# Reshaping a nanobody against a clostridial PPC domain-containing protein

The target was a PPC domain-containing protein from Clostridia: MLKEYEVKNVYMGRLPYGADLIEELTEIVKEKKIKAGKVTVIGAVKQGVISFYDQEEQEYYDEIFDEKLEIANCTGNISLKDAKPMIHAHISFGNEKGEMFGGHLSSGTIIFAGEYIIEEFAGEPFKRGLDKVTGLTLWE

The starting design was a nanobody: QVQLQESGGGLVQPGGSLRLSCAASGDILEFYLMGWYRQSPGKQRELVATILKSGKALHVYSVKGRFTISRENAKNAWYLQMNSLKPEDTGVYYCHAFAVNEPESWGQGTQVTVSS

In silico complex, binder last:
Amino acid sequence: MLKEYEVKNVYMGRLPYGADLIEELTEIVKEKKIKAGKVTVIGAVKQGVISFYDQEEQEYYDEIFDEKLEIANCTGNISLKDAKPMIHAHISFGNEKGEMFGGHLSSGTIIFAGEYIIEEFAGEPFKRGLDKVTGLTLWE
Amino acid sequence: QVQLQESGGGLVQPGGSLRLSCAASGDILEFYLMGWYRQSPGKQRELVATILKSGKALHVYSVKGRFTISRENAKNAWYLQMNSLKPEDTGVYYCHAFAVNEPESWGQGTQVTVSS
């Protein structure tokens, strides 16, 4: 399936020091009533948390990185789940040695300094539902 | 700056259990992150477990399945239930918290000793 969109508003801003990255972005999206769009973030974190989907067990496992990390890339989309805005994003971290790692962005990533861009799309938003084949919550 | 105070440390045999408590002087709903760190002899302080504002708990691999972090919002407190304790778990345990646009808060630490 494919949906065609036009860009509506574009928002740029700074995330608060010590905030949870995905939770803070979600609050911005809810406040602006954005139902479809794209999110990007760069910056640095005090603590990183990523998730990995085990395709055999069909469940997420979290990893905590209690270290100072660069946000080399964080990209996601905005759609609906149970009629509420949801951000699905992946993040790439870099450590002080330049080693890179990343995964699914979940709660627990704590901002040191973060700068975001949110592109709001005009059009019918995707809605997420349980996909029985993958066990993931996918666009229906 | 919120004050944090640990309690519940002590001496325990290998395989035993302890429950640590962290009491906060302020409303813990203002924290994005509440957690426990430990410092073993001769080592740096390390993360043990974290509980987020949402209630999501995260544990480092070395304690996964043995330790459980929890919180009690009404008492402005969070806890670390430590089961199946090993000599390697010996150290000073500190509670820790983050709030938005605030410095980190640390407790003074409580000693946990696992020895026969």

Every structure and every effect on binding described here was computed rather than measured. Numbering runs sequentially along each chain, not by an antibody scheme.

The nanobody's CDR1 set Tyr32 against target Ala19 and Asp20, and Leu33 against Ile110. In CDR2, Leu52 covered target Ser107 and Gly108, Lys56 formed a salt bridge with Asp62, and Leu58 lay across strand residues Val49, Asp62 and Ile64. CDR3 followed the target's Pro16 to Ala19 loop and reached its Lys46, while framework Tyr37 and Leu47 met target Asp66.

## Variant 1: F98Q, V100A

Substituting F98Q and V100A in CDR3 gave a predicted gain. Phe98 had rested against target Lys46 and Ile110, whereas glutamine hydrogen-bonded to Lys46 and leaned on Gly18. Ala100 gave up valine's packing against target Pro16 and Ala19. The new hydrogen bond may have outweighed the lost packing, but neither substitution was tested alone. Both entered the running best.

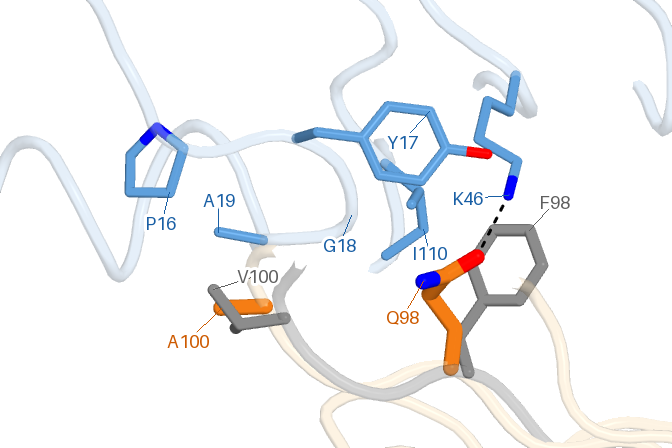
F98Q and V100A near target Pro16 to Ala19, Lys46 and Ile110, with old side chains gray, new ones orange and target residues blue. These views use one predicted model apiece and draw its polar contacts as dashes; a bond that most other predictions lack is treated as absent in the text.

## Variant 2: Y32N, L58Y, A99T, N101E

Together, Y32N, L58Y, A99T and N101E brought a large predicted loss and were discarded. They altered all three CDRs, including residues that had engaged target Tyr17, Ala19 and Val49. The variant could not be placed reliably on the target, so its contacts offered no explanation.

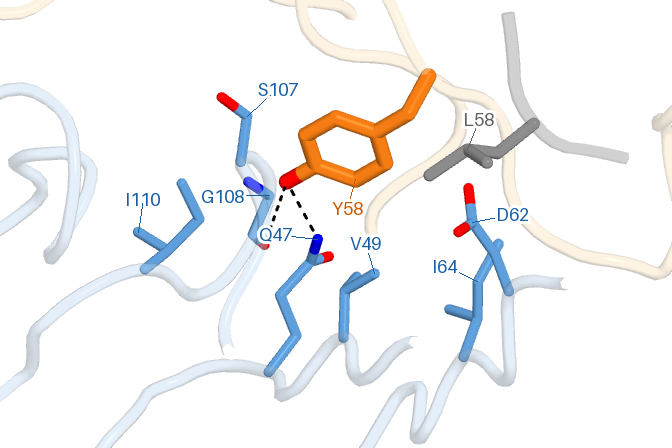
L58Y near target Val49, Asp62 and Ile64.

## Variant 3: Y32T

Y32T alone produced a predicted gain. Tyrosine had hydrogen-bonded to target Glu24. Threonine instead bonded to the backbone of target Gly18 and nestled against Gly18, Ala19 and Asp20, although binder Asn101 lost one hydrogen bond to target Tyr17. A short, branched side chain with a hydroxyl probably fitted this loop better than a bulky ring. Y32T was carried forward.

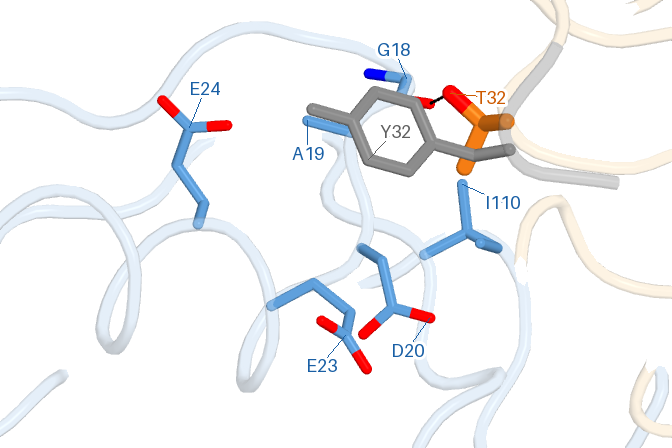
Y32T beside target Gly18, Ala19, Asp20 and Glu24.

## Variant 4: K56R, N101Y

Pairing K56R with N101Y led to a predicted loss. Arg56 preserved the salt bridge to target Asp62 and the hydrogen bond to Ser107. Tyr101 kept the backbone pairing with target Tyr17 and added contact with Pro16. Framework Leu47 slipped off target Ile64, but the contacts did not clearly explain the loss. Neither substitution was kept.

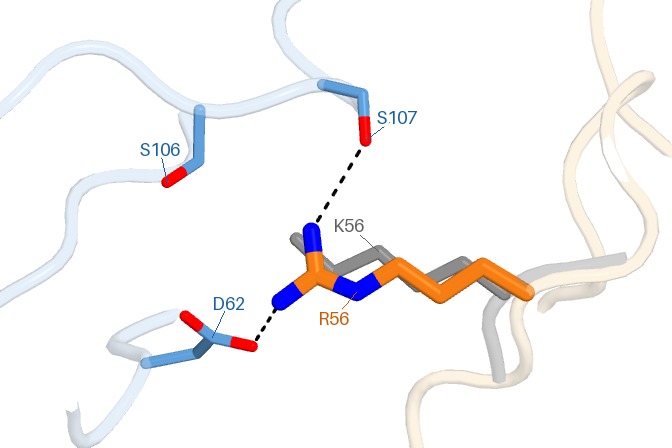
K56R with target Asp62, Ser106 and Ser107.

## Variant 5: G55D

G55D left predicted binding essentially unchanged. Neither glycine nor aspartate at this CDR2 position held a lasting contact with the target. Neighbouring Lys56 acquired a hydrogen bond to the backbone of target Ser107, with no evident benefit, and the running best stood.

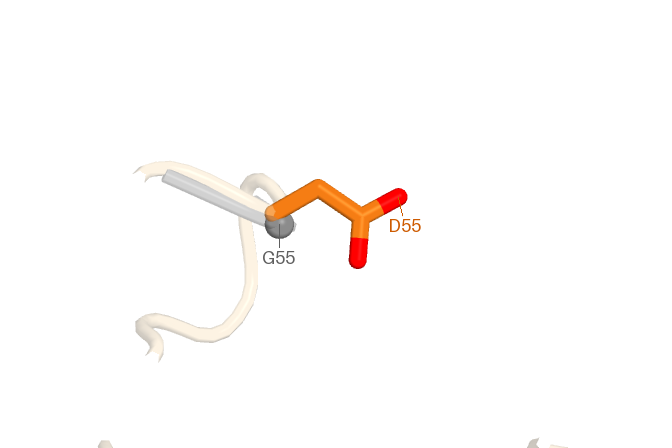
G55D, with no target residue near enough to draw.

## Variant 6: L33T, Q98L

With L33T and Q98L, the prediction stayed about level. Thr33 met target Ile110 as leucine had. Leu98 remained against target Gly18 and replaced the hydrogen bond to Lys46 with packing. Lysine offers both a charged tip and a hydrocarbon stem, which may explain why either partner was tolerated. The pair was not adopted.

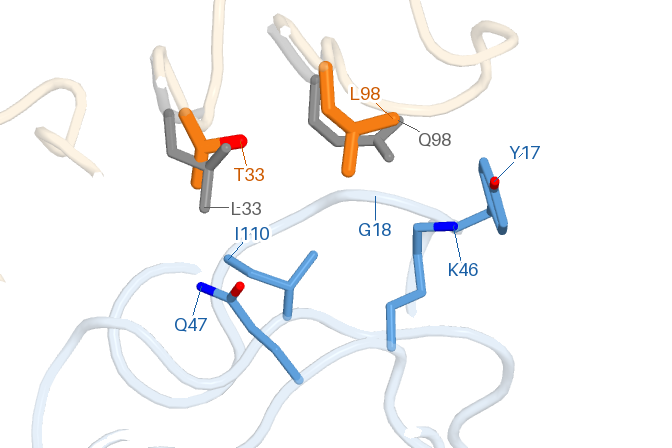
Q98L and L33T near target Gly18, Lys46 and Ile110.

## Variant 7: L33A, G55D, Q98L, A100V

Combining L33A, G55D, Q98L and A100V yielded neither a predicted gain nor a loss. Leu98 lay against target Lys46 and Ile110, and Val100 reached target Pro16 as well as Ala19. Ala33, however, lost its hold on target Ile110. Added packing in CDR3 may have balanced lost packing in CDR1. The running best was unchanged.

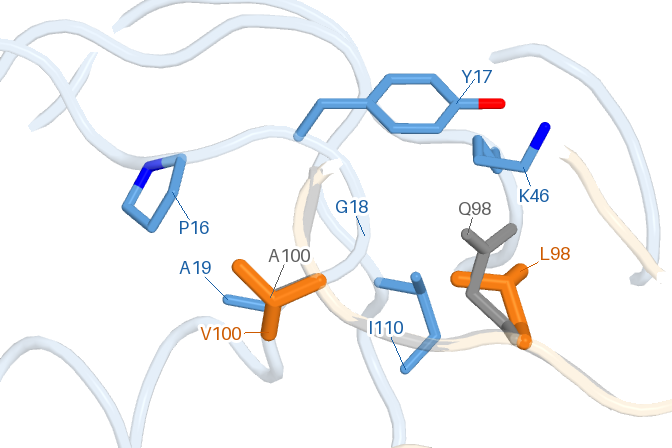
Q98L and A100V with target Pro16, Ala19, Lys46 and Ile110.

## Variant 8: L33I, T50S, K56S, Q98R

The set L33I, T50S, K56S and Q98R suffered a large predicted loss and was dropped. No dependable binding arrangement emerged. Removing the binder lysine that paired with target Asp62, and introducing a positive arginine near target Lys46, were plausible but unproven causes.

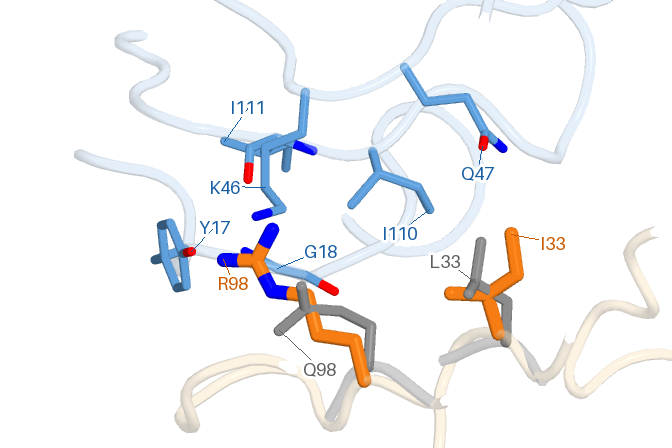
Q98R and L33I laid onto the earlier design's pose, near target Gly18, Lys46 and Ile110.

## Variant 9: M34S

M34S was neutral in the prediction and was not retained. Neither side chain at this CDR1 position consistently touched the target. The binder lost some packing elsewhere, against target Asp20, Asp62 and Ile64, apparently at little cost.

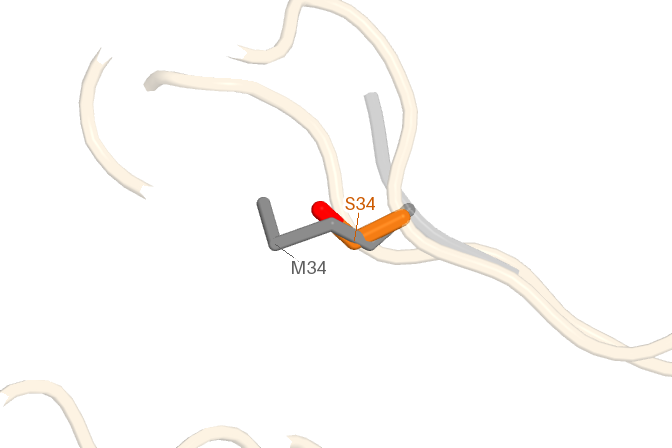
M34S, with no target residue within drawing range.

## Variant 10: L33V, A100S, E102Q, E104L

For L33V, A100S, E102Q and E104L, the result was a large predicted loss. Val33 still met target Ile110, and Gln102, like glutamate, only grazed target Tyr17. Ser100 loosened contact with target Ala19, while Leu104 gave up the salt bridge and packing with target Lys46. The broken charge pair was the likeliest cause, though it was not isolated. All four were discarded.

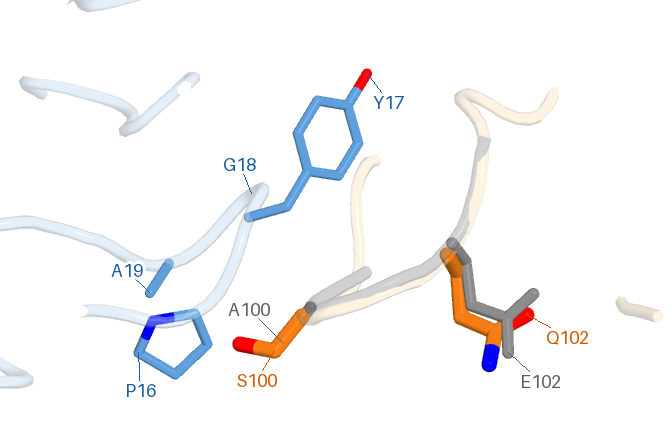
A100S and E102Q beside target Pro16 to Ala19.

## Variant 11: T32N, T50M

T32N with T50M made little predicted difference. Asn32 kept the hydrogen bond to target Gly18 but lacked threonine's packing. Met50 settled against target Gln47 and Ile64, which the shorter threonine had only brushed, while binder Leu47 and Leu58 withdrew from that isoleucine. These exchanges may have cancelled out, and the running best remained.

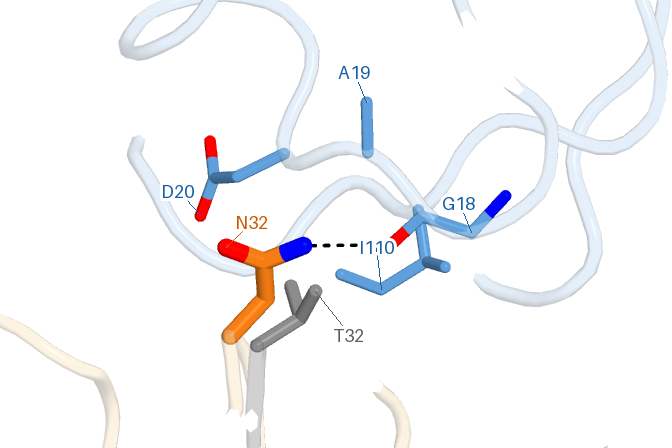
T32N near target Gly18, Ala19 and Asp20.

## Variant 12: L29T, A57L, Q98L, A100V

L29T, A57L, Q98L and A100V delivered a predicted gain, and all joined the running best. Leu98 traded the hydrogen bond to target Lys46 for packing, and Val100 added contact with target Pro16. Binder Lys56 gained hydrogen bonds to target Ser106 and the Ser107 backbone, while framework Leu47 left target Ile64.

The same CDR3 pair had appeared in the neutral variant 7, so keeping binder Leu33 may have made the difference. Binder positions 29 and 57 made no sustained target contact before or after, but could have helped indirectly.

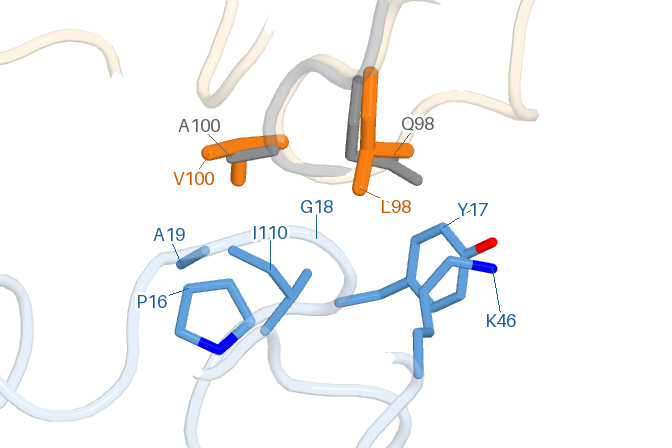
Q98L and A100V beside target Pro16, Gly18, Ala19 and Lys46.

## Variant 13: T32S, K56H, N101R, E102Y

Introducing T32S, K56H, N101R and E102Y caused a large predicted loss. Ser32 still bonded to target Gly18 but, lacking threonine's methyl group, lost its packing. His56, shorter than lysine and usually uncharged, exchanged the salt bridge to target Asp62 for a hydrogen bond and released Ser106 and Ser107. Arg101 kept the backbone pairing with target Tyr17, which binder position 102 still only skimmed. Positions 32 and 56 thus seemed the likelier causes. Nothing was carried forward.

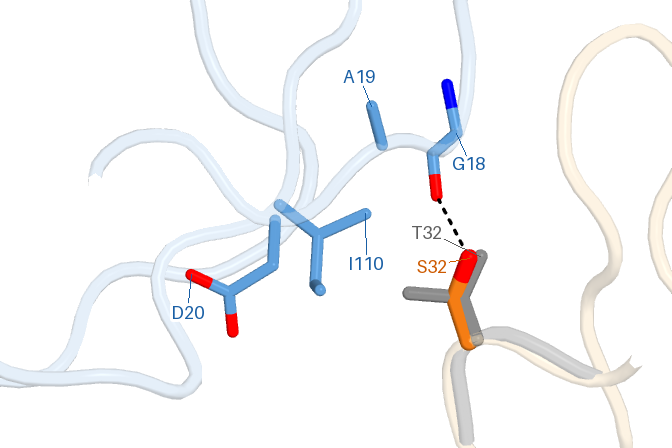
T32S next to target Gly18, Ala19 and Asp20.

## Variant 14: L52N, A99S

L52N and A99S resulted in a large predicted loss and were set aside. Leu52 had covered target Ser107 and Gly108, whereas asparagine hydrogen-bonded to Glu23 and Ser107. Binder position 99 stayed in marginal contact. The new bonds probably failed to repay the lost packing, since polar groups must shed water to form them.

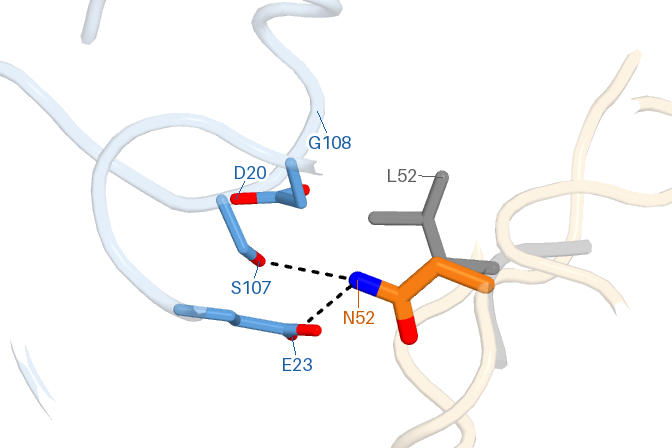
L52N among target Glu23, Ser107 and Gly108.

## Variant 15: L33V, L52A, L58I, L98Y

The substitutions L33V, L52A, L58I and L98Y amounted to a predicted loss, leaving the running best in place. Binder Val33, Ile58 and Tyr98 all maintained packing, the tyrosine against target Lys46, Gln47 and Ile110. Ala52 scarcely reached target Ser107 and Gly108, again suggesting that leucine's bulk mattered there. Binder Thr32 also lost packing against target Gly18 and Asp20, so the cause may have been shared.

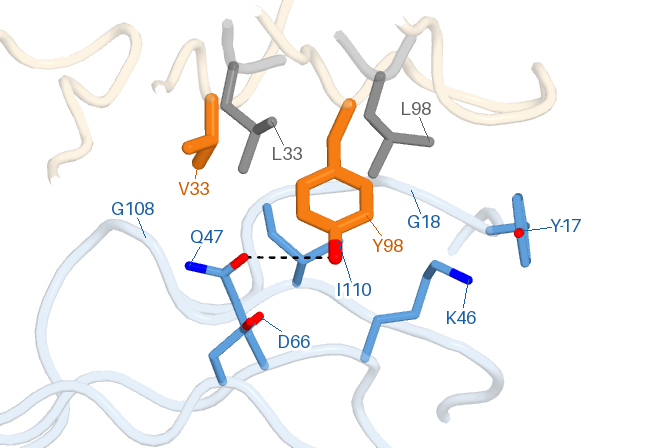
L98Y and L33V near target Lys46, Gln47, Gly108 and Ile110.

## The final design and what the target wants

The best design overall was variant 12: QVQLQESGGGLVQPGGSLRLSCAASGDITEFTLMGWYRQSPGKQRELVATILKSGKLLHVYSVKGRFTISRENAKNAWYLQMNSLKPEDTGVYYCHALAVNEPESWGQGTQVTVSS

It showed a large predicted gain over the start and carried L29T, Y32T, A57L and F98L, with position 100 back at its original valine. Its interface was modelled with confidence.

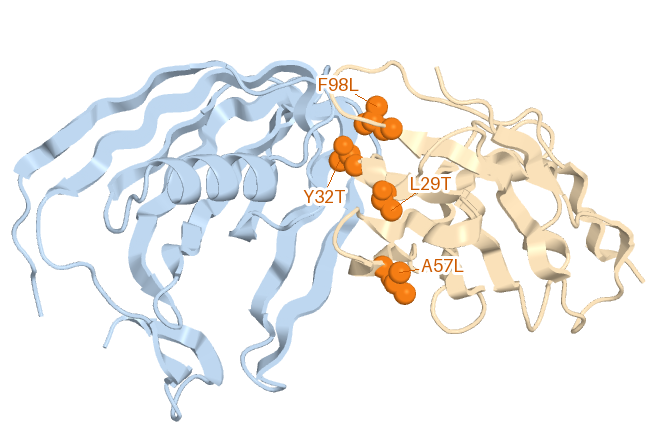
The final complex, with the target pale blue, the binder pale orange and side chains that differ from the start as orange spheres.

Along the target's Pro16 to Asp20 loop, the predictions favored a close fit: a small, branched hydrogen-bonding residue at binder position 32, compact nonpolar valine at 100, and Asn101 bonding to the target backbone. They favored leucines at binder positions 33, 52 and 58, covering target Ile110, Ser107 with Gly108, and Val49 with Ile64, respectively. Binder position 98 accepted leucine or glutamine beside target Lys46. Opposite charges completed the interface, with binder Lys56 at target Asp62 and binder Glu104 at target Lys46. Framework Tyr37 and Leu47 met target Asp66 but were never varied.

The predictions disfavored variants that broke either salt bridge, replaced binder Asn101, or made binder position 52 small or polar. Each of those changes came with others, so their individual costs remain inferences.